A phenylalanine on a loop of indolepyruvate oxidoreductase subunit beta offers a binder both a ring to lean against and a backbone to hydrogen-bond with. The site on this target also takes in a glycine-rich loop and a helical patch of nonpolar and charged side chains. All structures and binding effects described here are computed estimates that await experimental confirmation.

Target sequence: MESSGNVLFCGVGGQGIILASEILGLVLMRAGFDVKKSEVHGMAQRGGSVEAHLRYGEKVYSPLIGKGEADVVLAFEKLESLRYRRYMSEKTAVLVNTQEIFPPSVATGVEEYPRGVLETLESWGVRVYPIDAFSLARKAGEVRAVNSVLLGALSTFLPVDETLFFDVISERIPSRYKDANLKAFSLGRSGVTSRA

Starting minibinder, 92 residues: NEELEKEKRKVIKQLVLLSEDFQRKGEKHELKLSKLYGMIEEAGGDKKKKARLEKEYNKEMEKFYDMLDKFQEAFAALLARLKEVEEAIAAQ

Predicted structure:
């Protein structure tokens, strides 16, 4: 009787998006779901957008999320979240890392990193959960564990026990970084549930 | 002040170049980690092959973490400089 869901990961290369989506896929498979995922990498010369589609349920026939069908969008980079409106609807929760990575388009002339990203998301009628994942990773003792913070936040929207995440993270993260990544996961999870 | 506005543009350009370098290098590491993990899964019960691949995977993770650490340090410094310049402009 387990539910189904569609999770879209997005951001830029190097943020740990691929690792995060693979960890989630393993977690959901261990929870007994059928899982399909697909990754699309940007082809831009100056660093490309990365998106990963992950669908789970009793039986999943396609890895790609349809129009308006995302249940959760996990955005590793704030501006990149705006690229994926077509997957969003009023049911969609957008978990957005507030960290700003300056894309090449910002460098043209004297432009700043665009303002009003969160307000724009809110204007689309989605549920917006801003997460300062860098600060939480630093609090966990490992600033490089941003992806584990974001997975922790995401876990509150999924029908799986957090101990499955602990198991998979422990397998995928080298032992000397394990404890900090597990703490980062827990801080990310607490940050969302305390606001609910 | 034209001198401060020029400095702001310079810092922003440095942030973008750093971000581009980070994205290129980081994506390469993530793809290699993904491939290595797939090979570990395919090894099944072959303990010697699995151990060798896990060692290689852990070594690549260390390289990925080193790249993230260097990026975070350089990026934080440039953001601090941008803030200083923006505050100086606002004080004009």

The binder lays two helices across the site. Its Leu15, Val16, Ser19 and Phe75 gather around that phenylalanine, target Phe102, while its Glu30 hydrogen-bonds to the target backbone at Gly14 and from Gly16 to Leu19. Each variant is built on the current lead, the best design so far, and compared with it.

The first replacement, Glu62Gln, alters a helix 2 glutamate that forms a salt bridge with target Arg176 and a hydrogen bond with Tyr177. Computed binding is essentially unaltered. Glutamine hydrogen-bonds to both partners, which may make up for the lost charge. The starting design remains the lead.

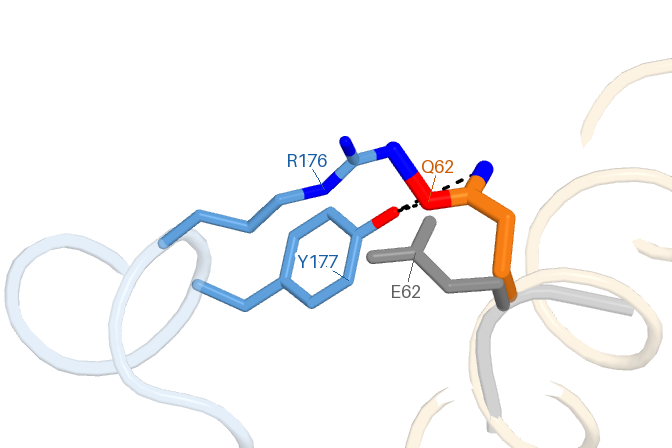
Glu62Gln beside target Arg176 and Tyr177, with the old side chain gray, the new one orange and target residues blue. These views use one predicted model apiece and draw its polar contacts as dashes; only those that persist from model to model count as bonds in the text.

Leu15Ile, Val16Ile, Ser34His and Gln72Lys come together. Binder Leu15 and Val16 rest on the target's Phe102 loop, Ser34 hydrogen-bonds to target Glu22, and Gln72 lies against target Phe134. The predicted result is a large loss relative to the current lead. No reliable bound arrangement emerges, so contacts cannot show which replacement is responsible.

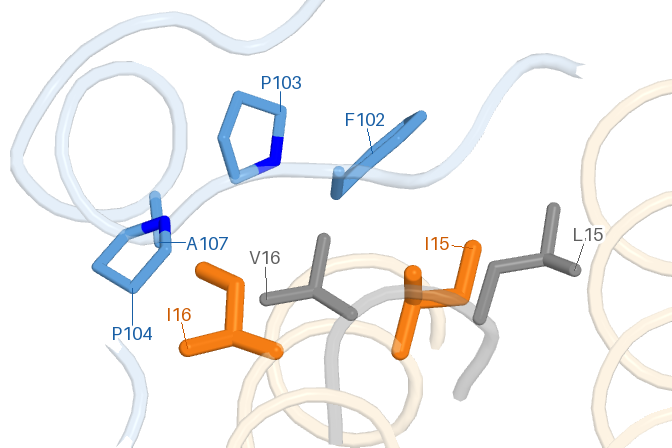
Val16Ile and Leu15Ile with target Phe102, Pro103, Pro104 and Ala107.

Tyr37Phe removes the hydroxyl from a helix 1 ring that lies against target Leu26 and Arg172. The modelled effect on binding is favorable, and this variant becomes the current lead. Phenylalanine keeps those neighbors and adds target Leu19, Glu22 and Ile23, while binder Glu41 gains a salt bridge to Arg172. Without a hydroxyl that needs water or a polar partner, the ring probably settles more fully into the helical patch.

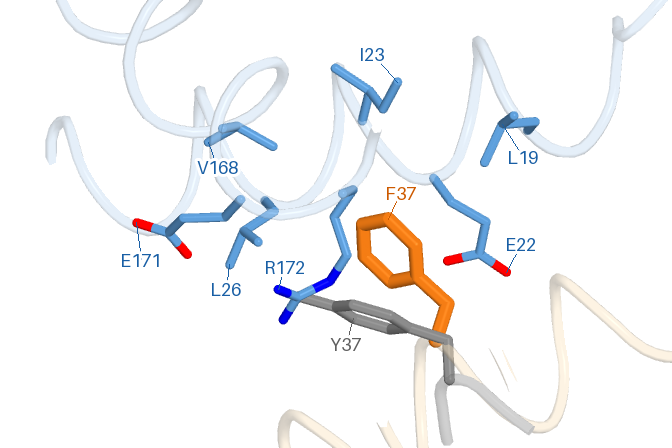
Tyr37Phe among target Leu19, Glu22, Ile23, Leu26 and Arg172.

Val16Leu lengthens a helix 1 side chain that now touches target Ala107. The calculation gives about the same binding, and valine stays. Leucine only grazes target Pro103, so its extra carbon seems to find little to cover.

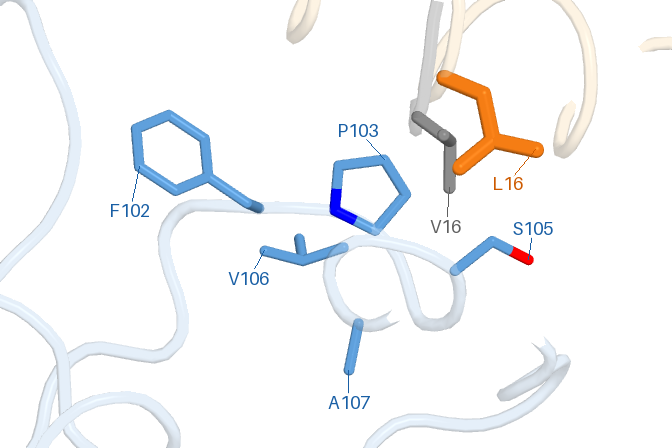
Val16Leu near target Phe102, Pro103 and Ala107.

Next door, Leu15Ile moves the branch point of a side chain resting on target Phe102. The prediction is parity with the current lead. Isoleucine makes no lasting target contact, and binder Ser19 loses its hydrogen bond to the Phe102 backbone. The contacts do not explain why these losses are tolerated.

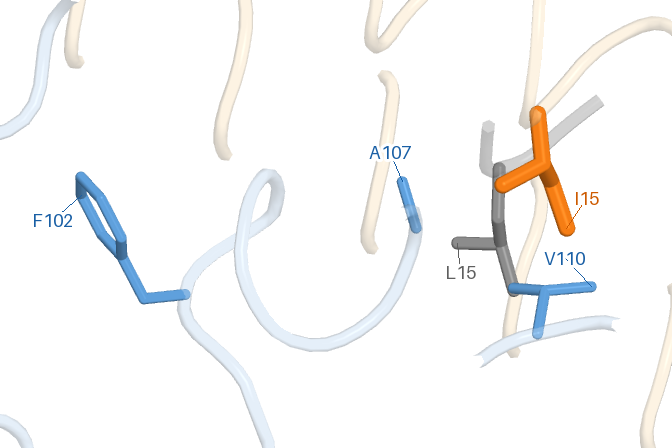
Leu15Ile with target Phe102, Ala107 and Val110.

Val11Ile enlarges a helix 1 residue that has no regular partner on the target. Its expected effect on binding is neutral. Isoleucine finds no partner either, as suits a position outside the interface.

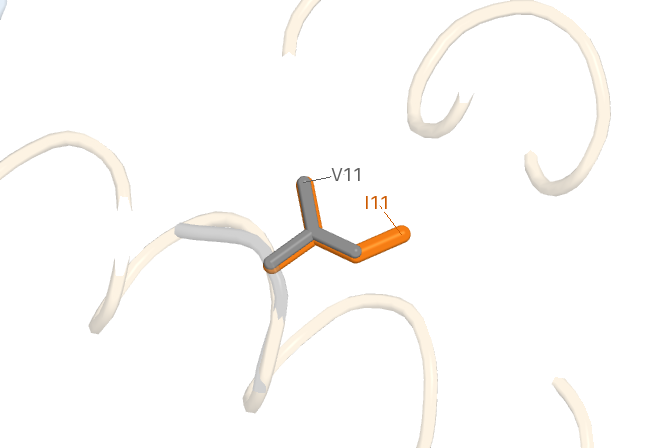
Val11Ile, with no target residue near enough to draw.

Another variant combines Arg9Lys, Val16Tyr, Phe75Asn and Ala76Lys. In the lead, Arg9 touches target Glu111, Val16 touches target Ala107, Phe75 covers target Ile101 and Phe102, and Ala76 has no steady partner. Computed binding is about unchanged, so the set is not kept. Lys9 leaves the target, Tyr16 adds target Pro104, Asn75 hydrogen-bonds to the backbone of target Glu100, and Lys76 reaches target Phe134. Gains and losses may be cancelling.

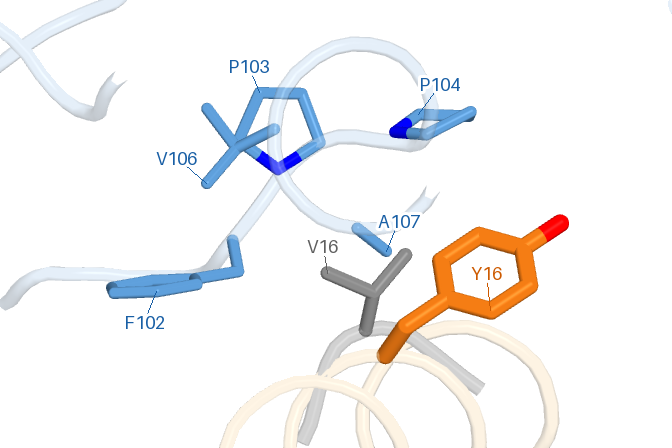
Val16Tyr beside target Phe102, Pro104 and Ala107.

Phe75Asn alone exchanges the helix 2 ring on target Ile101 and Phe102 for a small amide. Predicted binding shows a gain over the current lead, and the replacement is carried forward. Asparagine again bonds to the backbone of target Glu100, and binder Val16 picks up target Pro103 and Pro104. An available backbone group may be better served by a polar partner than by a bulky ring. The accompanying replacements in the previous variant apparently offset this benefit.

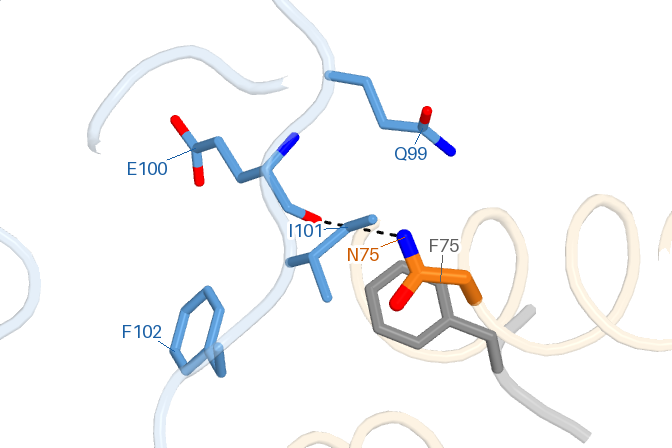
Phe75Asn with target Gln99, Glu100, Ile101 and Phe102.

Glu41Gln neutralizes a helix 1 residue that touches target Leu26 and pairs with the charge of Arg172. The modelled effect on binding is neutral, and the lead stands. Glutamine keeps the Leu26 contact and hydrogen-bonds to Arg172, suggesting that an uncharged polar partner suffices.

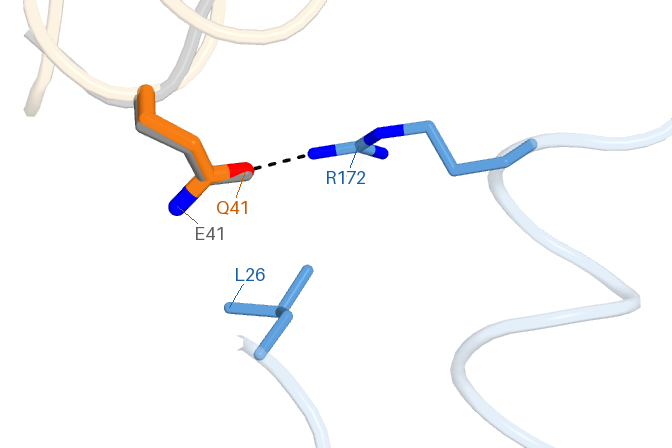
Glu41Gln beside target Leu26 and Arg172.

Glu41Gln then returns with Phe64Trp, Met67Val and Asp69Leu on helix 2. Binder Phe64 lies on target Gly14 and Gly16, Met67 brushes Gly14, and Asp69 touches target Arg144 while sitting near the like charge of target Glu142. Tighter binding is computed, and all four replacements enter the current lead. Trp64 hydrogen-bonds to the Gly14 backbone and spreads over target Gln15, Gly16 and Leu19. Leu69 keeps the Arg144 contact without the repulsion, Gln41 behaves as before, and Val67 falls out of contact. An indole suits a glycine-rich loop by offering a flat face and a hydrogen-bond donor, but neither Trp64 nor Leu69 is isolated here, so the credit stays with the group.

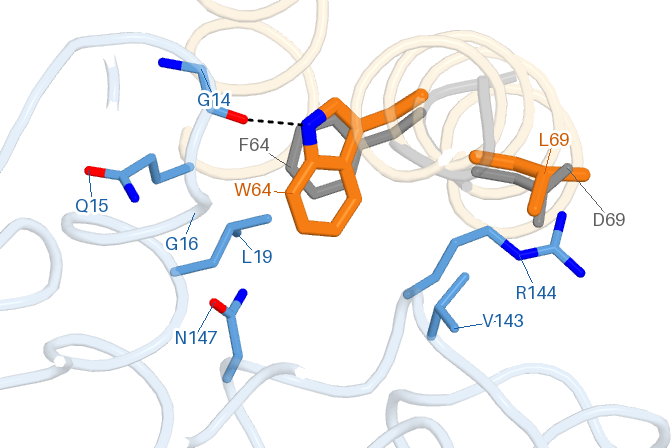
Phe64Trp and Asp69Leu with target Gly14, Gln15, Gly16, Leu19 and Arg144.

Gln23Asp, Arg24Phe, Leu33Lys and Leu79Tyr are made together. Binder Gln23 touches target Val12 and Leu79 touches target Phe102, while Arg24 and Leu33 have no consistent partners. The predicted outcome is a large loss against the current lead. The binder shifts, with Asp23 pairing with target Arg85, Lys33 pairing with target Glu51, and Tyr79 leaving Phe102. Binder Glu30 also loses its bond to target Gly14. The new salt bridges seem poor compensation for the original fit.

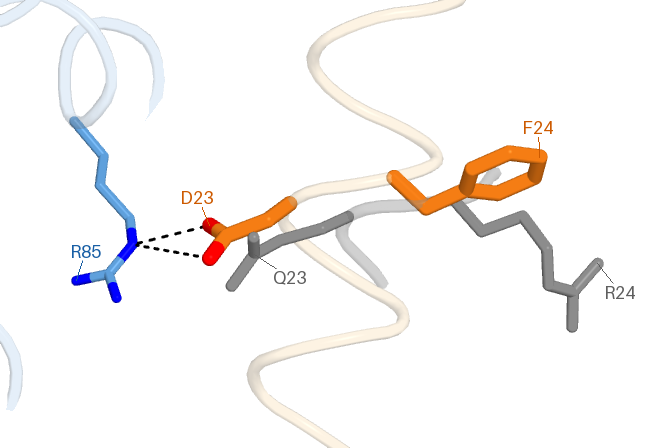
Gln23Asp and Arg24Phe near target Arg85, with the old binder laid onto the new pose.

The next variant carries Glu27Met, Gln41Glu, Glu73Lys and Ala76Pro. Beforehand, Glu27 touches target Met43, Gln41 meets target Leu26 and Arg172, Glu73 has no fixed partner, and Ala76 touches target Phe134. The expected effect is neutral, and the set is left behind. Met27 reaches target Gly13, His41 and Val50, Glu41 restores its salt bridge, and Pro76 stays on Phe134, but binder Lys8 loses its salt bridge to target Glu112. That loss, or the strain proline usually brings to a helix, could mask a gain.

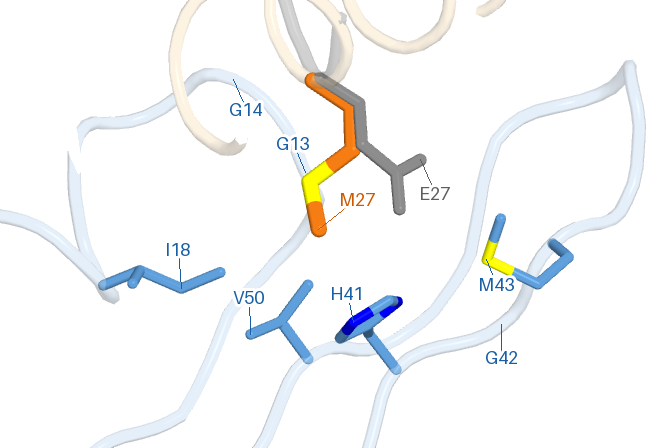
Glu27Met among target Gly13, His41, Met43 and Val50.

Glu20Tyr, Gln23Met, Leu33Val and Asp66Leu make the binder less polar. Glu20 rests on target Pro104 and Gln23 on target Val12, while Leu33 has no steady contact and Asp66 skims target Arg144. Binding is computed to stay about level. Tyr20 moves to target Met43, Met23 spans target Val12, Met43 and Pro104, and Val33 reaches target Leu19. Binder Ser34 trades its bond to target Glu22 for one to the Leu19 backbone, so the interface appears rearranged without net benefit.

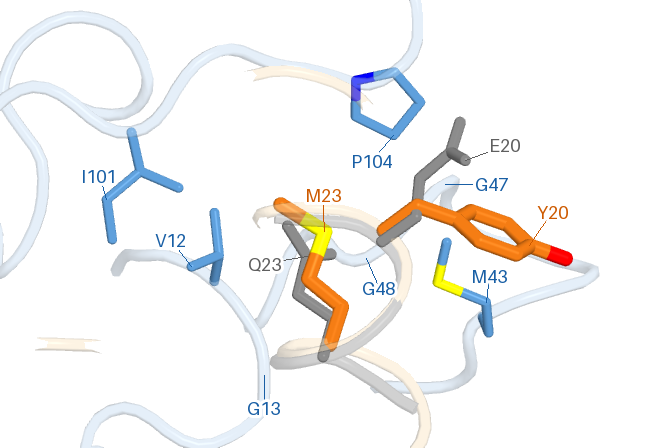
Gln23Met and Glu20Tyr with target Val12, Met43 and Pro104.

Ser19Leu, Gln23Tyr, Tyr65Lys and Leu82Ile involve both helices. Ser19 bonds to the backbone of target Phe102, Leu82 leans on the same residue, and Gln23 touches target Val12. Tyr65 lies against target Arg144 and Tyr177 and hydrogen-bonds to Arg144 and Asn181. Predicted binding falls far below that of the current lead, and the binder cannot be placed with confidence. Lost hydrogen bonds and crowding by larger side chains are plausible causes, but cannot be separated.

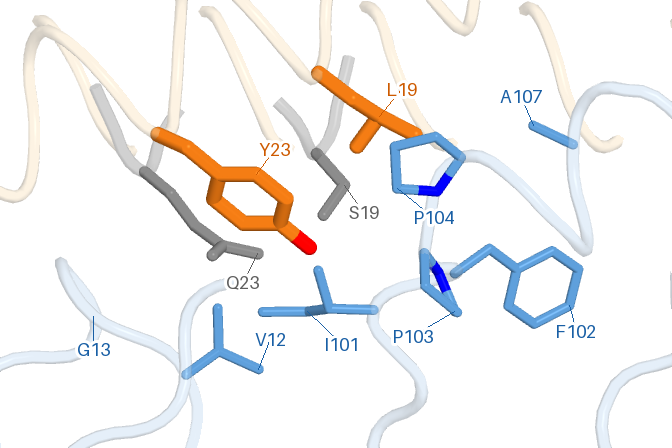
Gln23Tyr and Ser19Leu with target Val12, Gly13, Phe102 and Pro104.

Ile12Asn, Phe37His, Trp64Asp and Tyr65Thr replace the binder residues resting, respectively, on the target's Phe102, helical patch, glycine-rich loop, and Arg144 and Tyr177. The modelled effect on binding is detrimental. In a shifted pose, Asn12 touches target Val106, His37 bonds to target Arg172, Asp64 pairs with target Arg144, and Thr65 bonds to target Glu142. Binder Phe22 also leaves the glycine-rich loop. These polar contacts probably cannot stand in for broad aromatic packing, though no single replacement can be blamed.

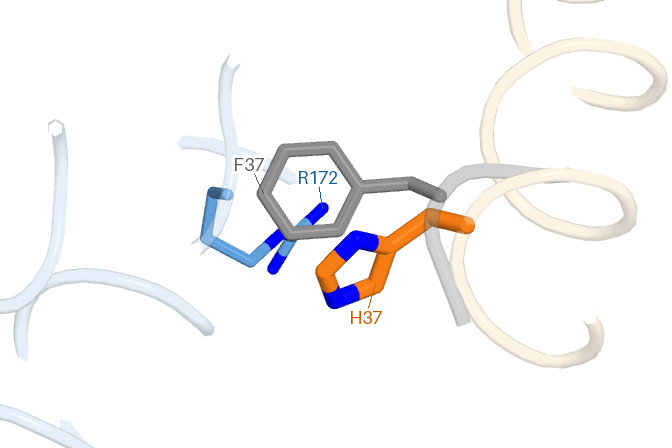
Phe37His beside target Arg172, with the old binder superimposed on the new pose.

Val67Met restores methionine at a helix 2 position where valine has no lasting contact. The calculation finds binding about unaltered. Methionine just reaches target Gly14, which suggests that Met67Val contributed little to the earlier group's gain.

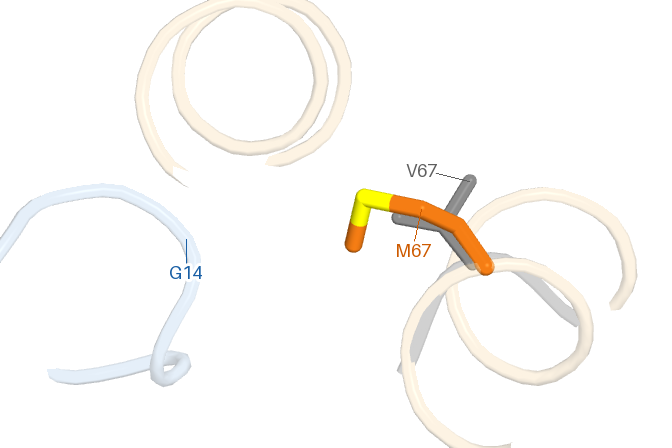
Val67Met near target Gly14.

Gln23Val shortens the helix 1 side chain that touches target Val12. The predicted result is parity with the current lead. Valine sits lightly against target Val12, Gly13 and Gly48, so the glutamine amide appears dispensable.

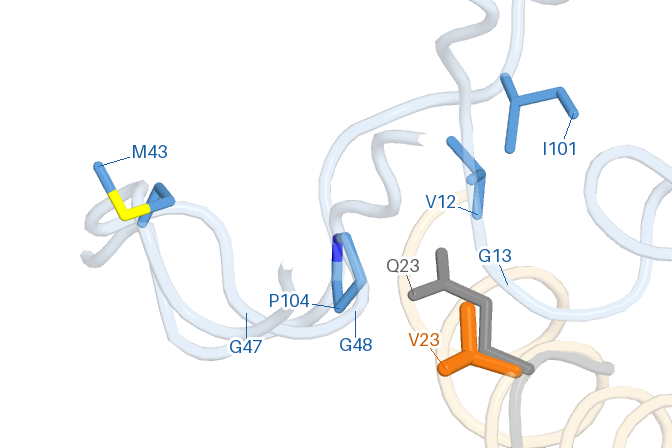
Gln23Val with target Val12, Gly13 and Gly48.

Arg24Phe puts a ring in place of a helix 1 charge that has no steady target partner. The expected effect on binding is neutral. Phenylalanine makes no lasting contact either, so this replacement alone is unlikely to explain the large loss in the variant that included it.

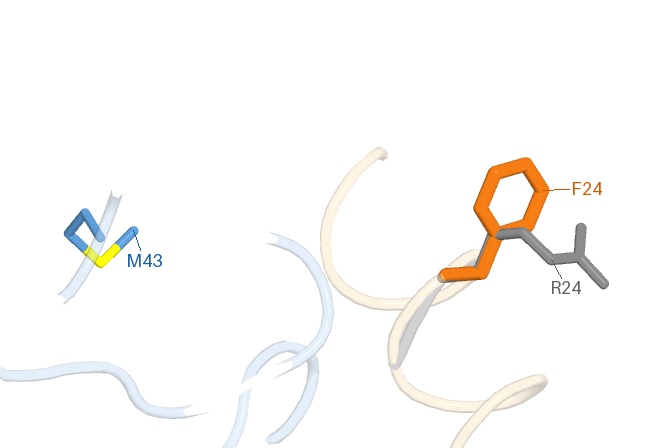
Arg24Phe near target Met43.

The best design overall carries Tyr37Phe, Glu41Gln, Phe64Trp, Met67Val, Asp69Leu and Phe75Asn. It has a confidently modelled interface and ranks far above the start in predicted binding.

Final sequence: NEELEKEKRKVIKQLVLLSEDFQRKGEKHELKLSKLFGMIQEAGGDKKKKARLEKEYNKEMEKWYDVLLKFQEANAALLARLKEVEEAIAAQ

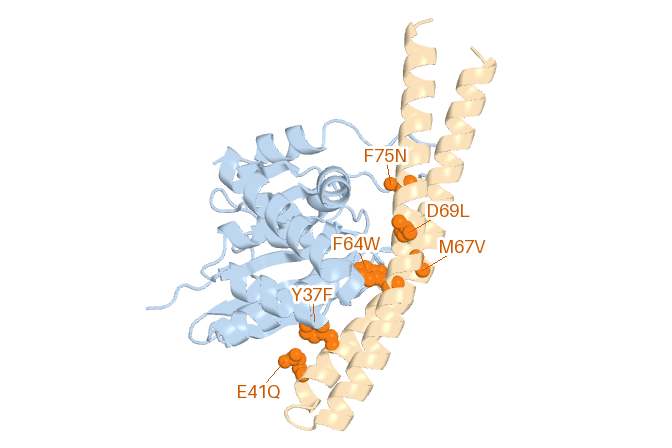
The final complex, with the target pale blue, the binder pale orange and side chains that differ from the start as orange spheres.

The predictions favor a binder that pairs nonpolar packing with hydrogen bonds to the target's loop backbones. The clearest preferences are phenylalanine over tyrosine at binder position 37, against the helical patch, and asparagine over phenylalanine at 75, facing the backbone of target Glu100. Tryptophan at 64 over the glycine-rich loop and uncharged leucine at 69 are favored as members of a group. The modelled interface also rests on binder Glu30, which is never varied, on Ser19 and Tyr65, and on aliphatic side chains at 12, 15, 16, 79 and 82 around target Phe102.

Binder positions 41 and 62 accept either glutamate or glutamine opposite the target's arginines, and the single replacements at 11, 15, 16, 23, 24 and 67 make little predicted difference. The predictions disfavor combinations that trade the aromatic packing at 37, 64 and 65 for polar contacts, put bulk in place of Ser19 or Ser34, or add charges at 23 and 33 while enlarging Leu79, though each of these cautions rests on several replacements made together.